# Fitting a minibinder to a Methanosarcina DNA polymerase

The binder covers a helical surface of a DNA-directed DNA polymerase from Methanosarcina, where exposed hydrophobic side chains lie between acidic and basic ones. It is a 93-residue minibinder that meets this surface mainly through its third and fifth helices.

Target sequence: MLLKQLANGLDFEELVEKESVKSISRHGTFAEDTDDPVKVSGSLDLLIESVHGSLMKHSFLFKTVTLTVRFEDFSTYTRSRTLSIWTSDVFVIKRTAMQLLSEFTGRRKFRLVGVGVTKLRERDERQTLITDFP

Starting binder: MKKSDFKMSEVEFFFSKDGIDKIKEKDKYPYLPSENQLLSLFILLIITLAREEDLSKEEKKKNFEDLVKYFKSRGLSDEIINKLKEFFKELIQ

Folding the sequences together gives this model.
Amino acid sequence: MLLKQLANGLDFEELVEKESVKSISRHGTFAEDTDDPVKVSGSLDLLIESVHGSLMKHSFLFKTVTLTVRFEDFSTYTRSRTLSIWTSDVFVIKRTAMQLLSEFTGRRKFRLVGVGVTKLRERDERQTLITDFP
Amino acid sequence: MKKSDFKMSEVEFFFSKDGIDKIKEKDKYPYLPSENQLLSLFILLIITLAREEDLSKEEKKKNFEDLVKYFKSRGLSDEIINKLKEFFKELIQ
Repeated sequence: MLLKQLANGLDFEELVEKESVKSISRHGTFAEDTDDPVKVSGSLDLLIESVHGSLMKHSFLFKTVTLTVRFEDFSTYTRSRTLSIWTSDVFVIKRTAMQLLSEFTGRRKFRLVGVGVTKLRERDERQTLITDFP
Repeated sequence: MKKSDFKMSEVEFFFSKDGIDKIKEKDKYPYLPSENQLLSLFILLIITLAREEDLSKEEKKKNFEDLVKYFKSRGLSDEIINKLKEFFKELIQ
């Protein structure tokens, strides 16, 4: 994870981790502001994998994906999308985050990107096992 | 004052024949070596293709088939490819 983050231009010191019963989010500041979609999508990919790792660690499902972007002029935007289903699928996080990212058109350089999930609940795997044993 | 939406024009470039050929030049993108690193980029490419105003639905489908061949050549599993196919179908409905 950390070596790949360096390869995508993210600074270790700027990688922010936030976990709570209400949300899990990760942010990163580029060492150099960038408009390269390969770097931006690659960096978000790494952040999404970190969010997903925390979901798996806590056995959480989520319903809302949130994207944060900050541009070179420090303007900051947050976009969210609430899904119709509860899920823990990393592909759903990736496609939703990329759809939100694609709403930003133009040529301004990104300074920071962030991704998170909200509307969390615990996965009920233990109740399934209990009902299997009379 | 510039009131155009933000554009990720390099992503839009990837749908042209020249752009697809440049993505295949793996030396240009040495920092994205794994399936996980490429997946978000490929998702972004699919979104950009789906939004292309100058292509018909059938032309989008043909271009997507070329992207699938490329994705397979980059080592994406059949499972992931099937997820990308279903996502693309949702986007062009």

None of these binders has been made or assayed; structures and outcomes alike are computed. Each variant is built from, and compared with, the best design so far, called the incumbent.

## Variant 1

What do K7R, in a binder loop, and I43R, in helix 3, do together?

Prediction: Computed affinity falls sharply, and no reliable binding arrangement emerges. Binder Lys7 only grazes target Thr105, whereas Ile43 nestles against target Phe91, Lys94, Arg95 and Met98. Burying a positive charge beside basic residues is a plausible cause, though the changes are not separated.

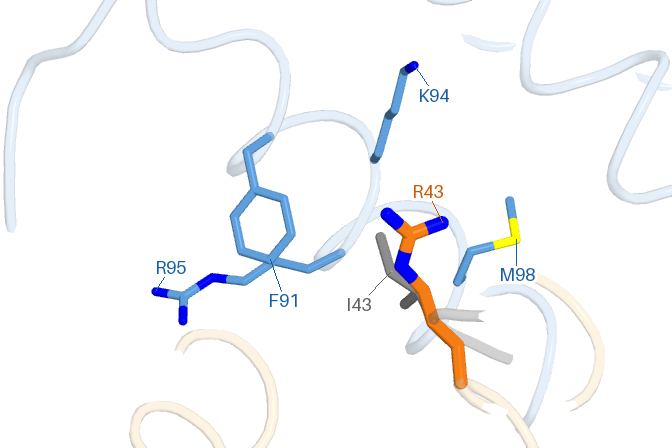
I43R overlaid on the earlier pose, with the old side chain gray, the new one orange, and target Phe91, Lys94, Arg95 and Met98 blue. Dashes in these pictures mark polar contacts in a single prediction; the text follows the consensus of the predictions, so the two can differ.

## Variant 2

How does Q37M, in helix 3, fare?

Prediction: The modelled interface deteriorates badly. Binder Gln37 rests against target Leu46, but with methionine the binder's placement becomes uncertain. Despite that hydrophobic neighbour, the polar amide may matter.

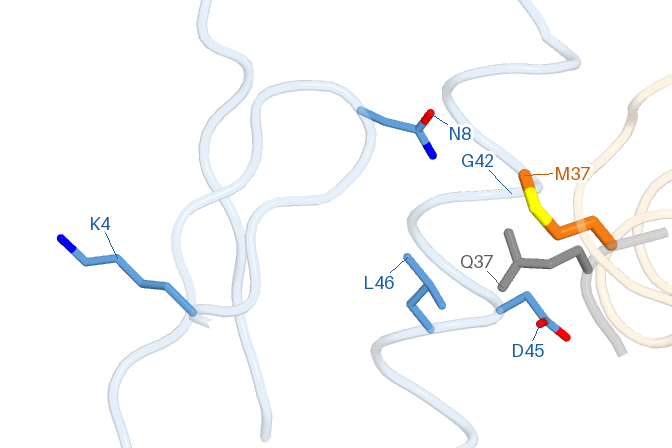
Q37M with target Gly42, Asp45 and Leu46.

## Variant 3

What follows from L41S in helix 3?

Prediction: Modelled affinity falls steeply. Binder Leu41 covers target Val38. Small, polar serine probably cannot replace that hydrophobic contact, and the variant finds no convincing fit.

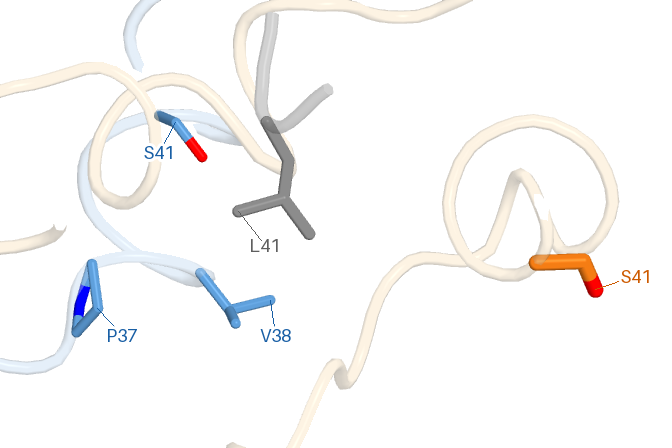
L41S on the earlier pose, beside target Pro37, Val38 and Ser41.

## Variant 4

What is the effect of the loop change Y31F?

Prediction: Expected affinity falls greatly, leaving the complex poorly defined. Binder Tyr31 only brushes target Val38, and phenylalanine removes just a hydroxyl. The contacts do not explain so large a loss.

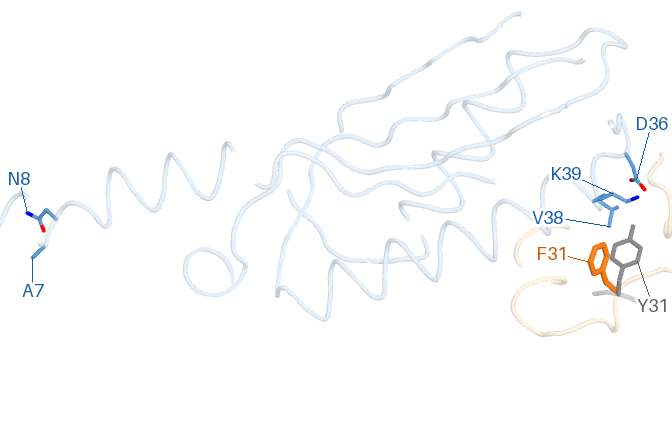
Y31F with target Asp36, Val38 and Lys39.

## Variant 5

How do F14E, in helix 1, and L41F, in helix 3, combine?

Prediction: The modelled interface deteriorates severely, with no dependable docking. Binder Phe14 has no lasting target contact, so glutamate might disturb the binder's own fold. A rigid ring at position 41 might also fit target Val38 less well than leucine does.

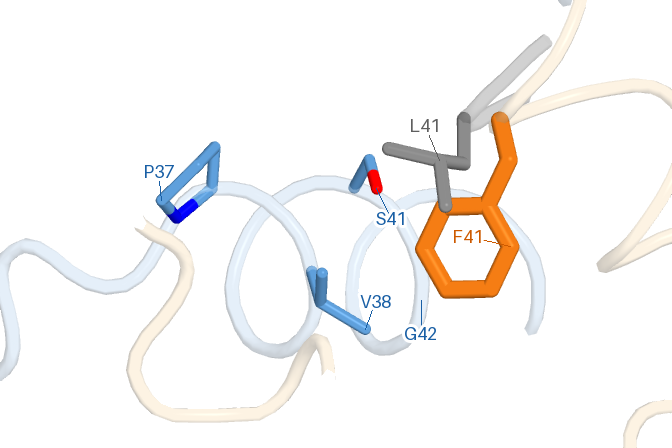
L41F on the earlier pose, near target Pro37, Val38, Ser41 and Gly42.

## Variant 6

What happens with F87A in helix 5?

Prediction: There is a large fall in predicted affinity. Binder Phe87 lies along target Arg95 and Gln99, whose long side chains offer carbon surface to a ring. Alanine is probably too short to reach them, and the binding mode is unresolved.

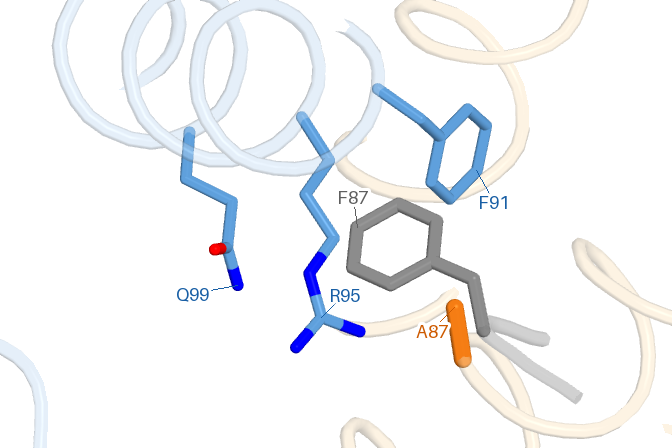
F87A on the earlier pose, with target Phe91, Arg95 and Gln99.

## Variant 7

Where does Q37S, in helix 3, lead?

Prediction: The modelled interface deteriorates markedly, and its geometry becomes doubtful. Serine is polar but may not reach target Leu46 as glutamine does. Together with Q37M, this suggests that both length and polarity count.

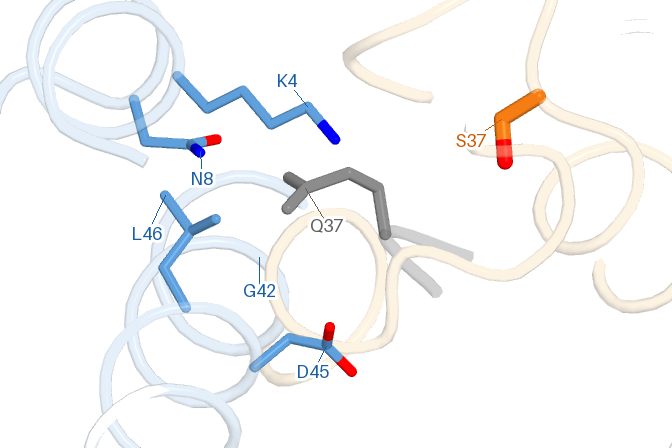
Q37S on the earlier pose, near target Gly42, Asp45 and Leu46.

## Variant 8

What comes of M8W, in helix 1, with R51L, in helix 3?

Prediction: Computed affinity falls heavily, without a trustworthy complex. Binder Met8 skims target Phe104, Thr105 and Gly106, while Arg51 hydrogen-bonds to target Ser102. Leucine's side chain cannot make such bonds, although tryptophan's bulk could also be responsible.

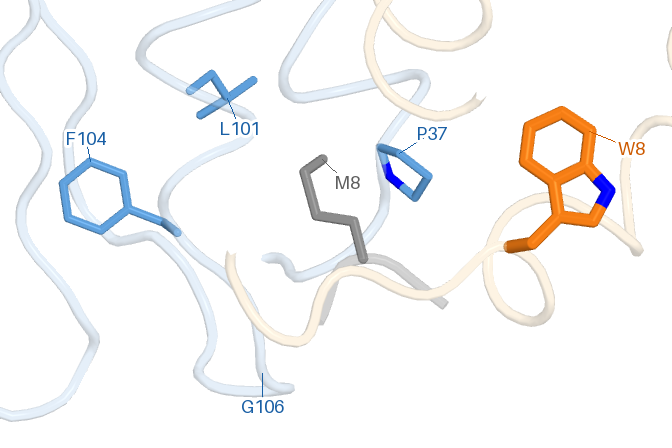
M8W on the earlier pose, with target Pro37, Leu101, Phe104 and Gly106.

## Variant 9

How does the binder respond to E10Q, in helix 1, and I47L, in helix 3?

Prediction: Its modelled interface deteriorates sharply, and no clear fit remains. Neutralizing binder Glu10 should ease repulsion from target Asp36. Binder Ile47 sits against target Met98 and Gln99, where leucine's different branching may fit poorly, but neither change is isolated.

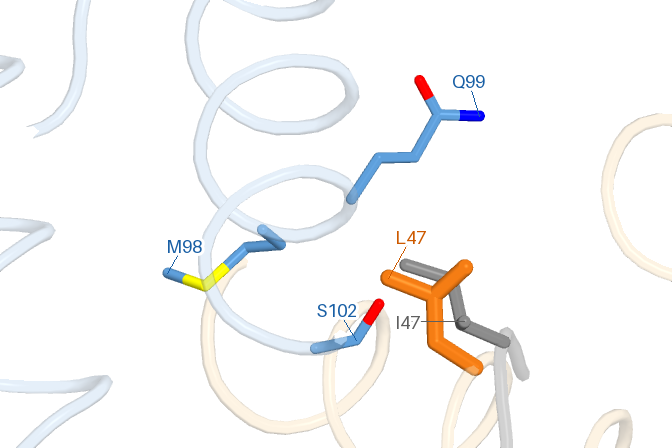
I47L with target Met98, Gln99 and Ser102.

## Variant 10

What do S40L and R51S do in helix 3?

Prediction: Expected affinity falls far below the incumbent's, and the binder cannot be placed reliably. Binder Ser40 hydrogen-bonds to target Asp45, as Arg51 does to target Ser102. Leucine lacks the hydroxyl and serine lacks arginine's reach, so both polar anchors may suffer.

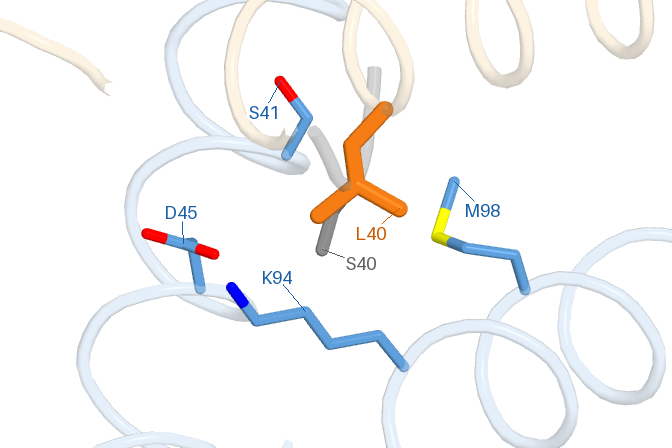
S40L among target Ser41, Asp45, Lys94 and Met98.

## Variant 11

What if I47L is paired with L91S in helix 5?

Prediction: The modelled interface deteriorates greatly, leaving the new contacts uncertain. Binder Ile47 meets target Met98 and Gln99, while Leu91 hardly reaches Gln99. Both variants carrying I47L fare badly, which casts suspicion on it, but losing Leu91 could instead loosen the binder's own packing.

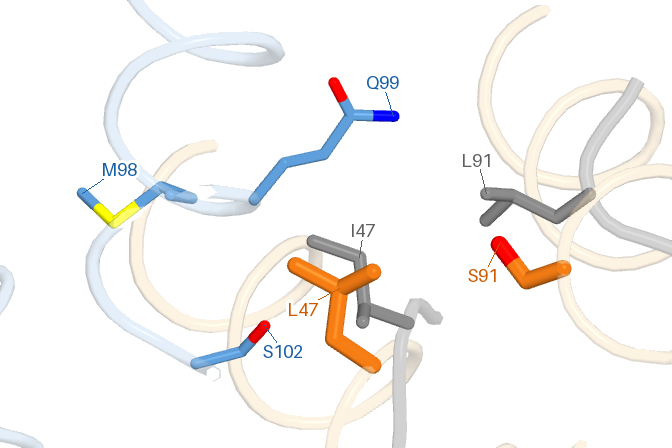
I47L and L91S with target Met98, Gln99 and Ser102.

## Variant 12

How does R51K, in helix 3, fare?

Prediction: Computed affinity rises, and this variant becomes the incumbent. Like arginine, binder Lys51 hydrogen-bonds to target Ser102, including its backbone. Lysine's smaller charged tip may sit more comfortably here, though the unchanged contacts do not explain the gain.

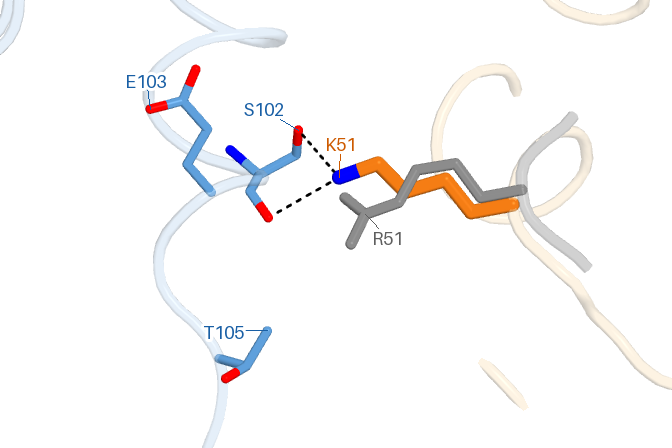
R51K with target Ser102, Glu103 and Thr105.

## Variant 13

With Lys51 in the binder, what does S40R do?

Prediction: Modelled affinity falls drastically. Binder Ser40 fits among target Ser41, Asp45 and Met98, hydrogen-bonding to the aspartate. Arginine could in principle pair with that acid, yet no credible arrangement appears, probably for lack of room.

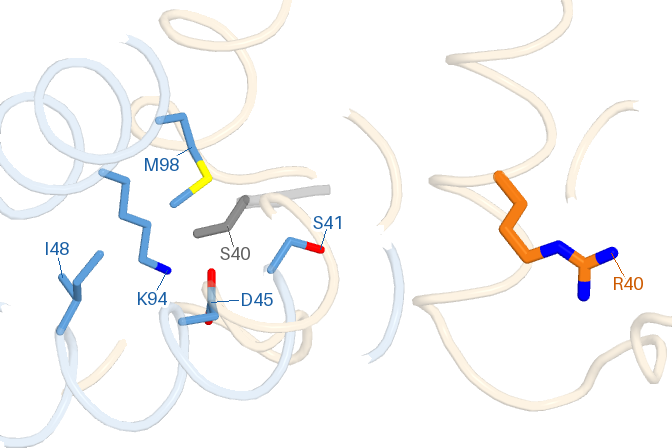
S40R on the earlier pose, among target Ser41, Asp45, Lys94 and Met98.

## Variant 14

What does S40E do at the same position?

Prediction: The modelled interface deteriorates severely, with no settled placement. Glutamate replaces a small hydrogen-bond donor with a longer, negative side chain beside target Asp45, so repulsion may add to crowding.

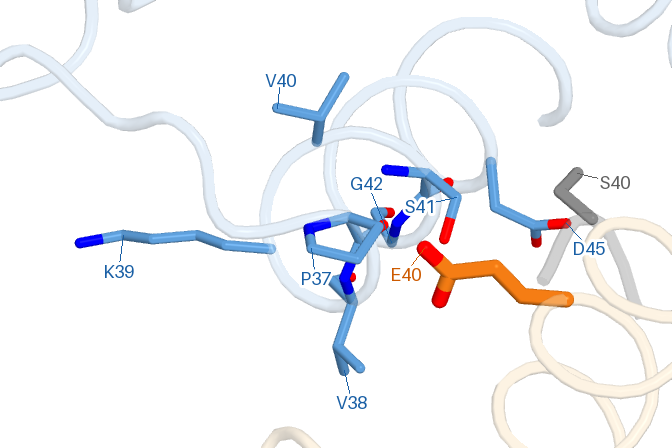
S40E on the earlier pose, near target Val38, Ser41, Gly42 and Asp45.

## Variant 15

How do N36S and I43L combine in helix 3?

Prediction: The modelled interface improves, and both changes join R51K in the incumbent. Binder Asn36 only grazes target Asp45, Glu49 and Lys94, whereas Ser36 hydrogen-bonds to each; a hydroxyl can both donate to acids and accept from lysine. Binder Leu43 retains the packing against target Phe91, Lys94, Arg95 and Met98.

The binder also shifts. Its Gln37 gains a hydrogen bond to the backbone of target Gly42 and settles against Gly42 and Asp45. Binder Tyr31 leaves target Val38, and binder Ser40 loses its contact with target Ser41 and its backbone hydrogen bond to Asp45. The new polar network may explain the gain, but neither change is tried alone.

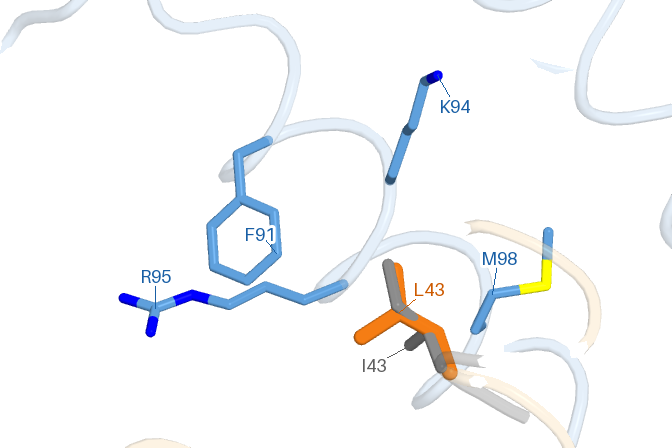
I43L with target Phe91, Lys94, Arg95 and Met98.

## Variant 16

What follows from S40T and T48D in helix 3?

Prediction: Expected affinity falls. Binder Thr40 keeps the hydrogen bond to target Asp45 and adds contact with target Ser41 and Met98, while a shift brings binder Leu44 against Met98. Binder Thr48 has no persistent target contact, and Asp48 just brushes target Ser102, perhaps leaving its charge without a partner.

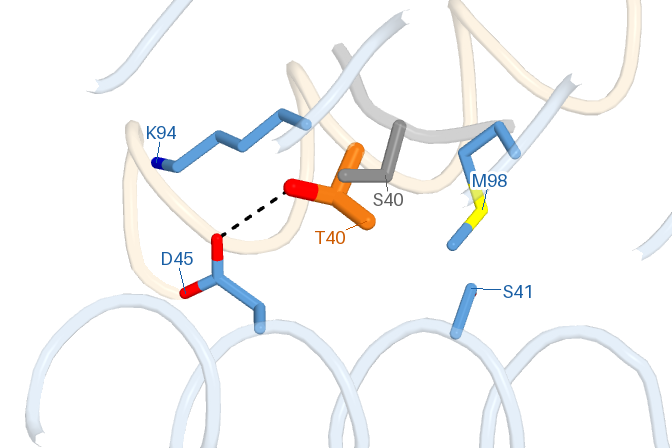
S40T with the old binder laid onto the new pose, among target Ser41, Asp45, Lys94 and Met98.

## Variant 17

What does S40T do alone?

Prediction: Computed affinity holds about steady, so the incumbent stays. The binder again shifts, and its Thr40 and Leu44 gain the same contacts without a net benefit. A small hydroxyl side chain seems to suffice, which points to T48D as the liability in the preceding variant.

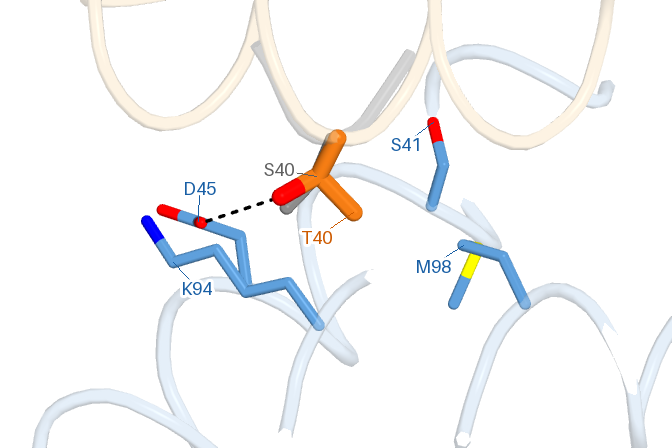
S40T with target Ser41, Asp45, Lys94 and Met98.

## Variant 18

What comes of D5H, in a loop, with K51H, in helix 3?

Prediction: Modelled affinity falls steeply, and the docking becomes unreliable. Binder Asp5 makes no consistent target contact, while Lys51 hydrogen-bonds to target Ser102. Shorter and mostly uncharged, histidine may fail to sustain that link, though D5H could contribute.

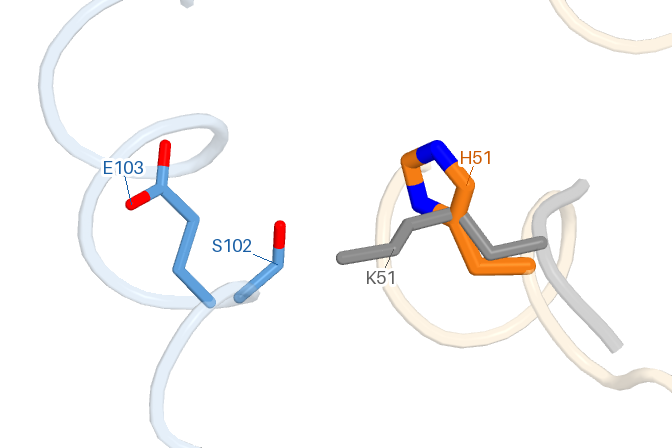
K51H on the earlier pose, with target Ser102 and Glu103.

## The resulting design

The best design overall is variant 15, carrying N36S, I43L and R51K. Its predicted affinity is far above that of the starting binder, and its interface is modelled with confidence.

Final binder: MKKSDFKMSEVEFFFSKDGIDKIKEKDKYPYLPSESQLLSLFLLLIITLAKEEDLSKEEKKKNFEDLVKYFKSRGLSDEIINKLKEFFKELIQ

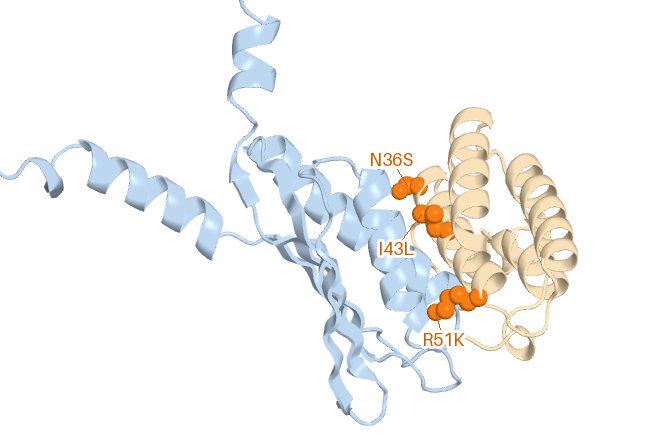
The whole final complex, with the target pale blue, the binder pale orange and the side chains that differ from the start as orange spheres.

## What does this target want from a binder?

The predictions favor compact hydrogen-bonding groups around target Asp45. Binder Ser36 links it with target Glu49 and Lys94, and binder position 40 accepts serine or threonine. Nearby, binder Gln37 reaches the backbone of target Gly42 and is preferred to methionine or serine. Farther along helix 3, position 51 appears to need a long, positively charged donor for target Ser102, with lysine ahead of arginine.

They also favor hydrophobic cover. Binder Leu41 meets target Val38; binder Leu39, Leu43 and Leu84 gather on target Phe91; binder Leu44 meets target Leu101; binder Ile47 meets target Met98 and Gln99; and binder Phe87 spans target Arg95 and Gln99.

The predictions argue against shrinking binder Leu41 or Phe87, removing the hydroxyl of Tyr31, or placing a large or charged residue at position 40. Less directly, since the evidence comes from paired changes, they discourage arginine at 43, leucine at 47, aspartate at 48 and shorter side chains than lysine at 51.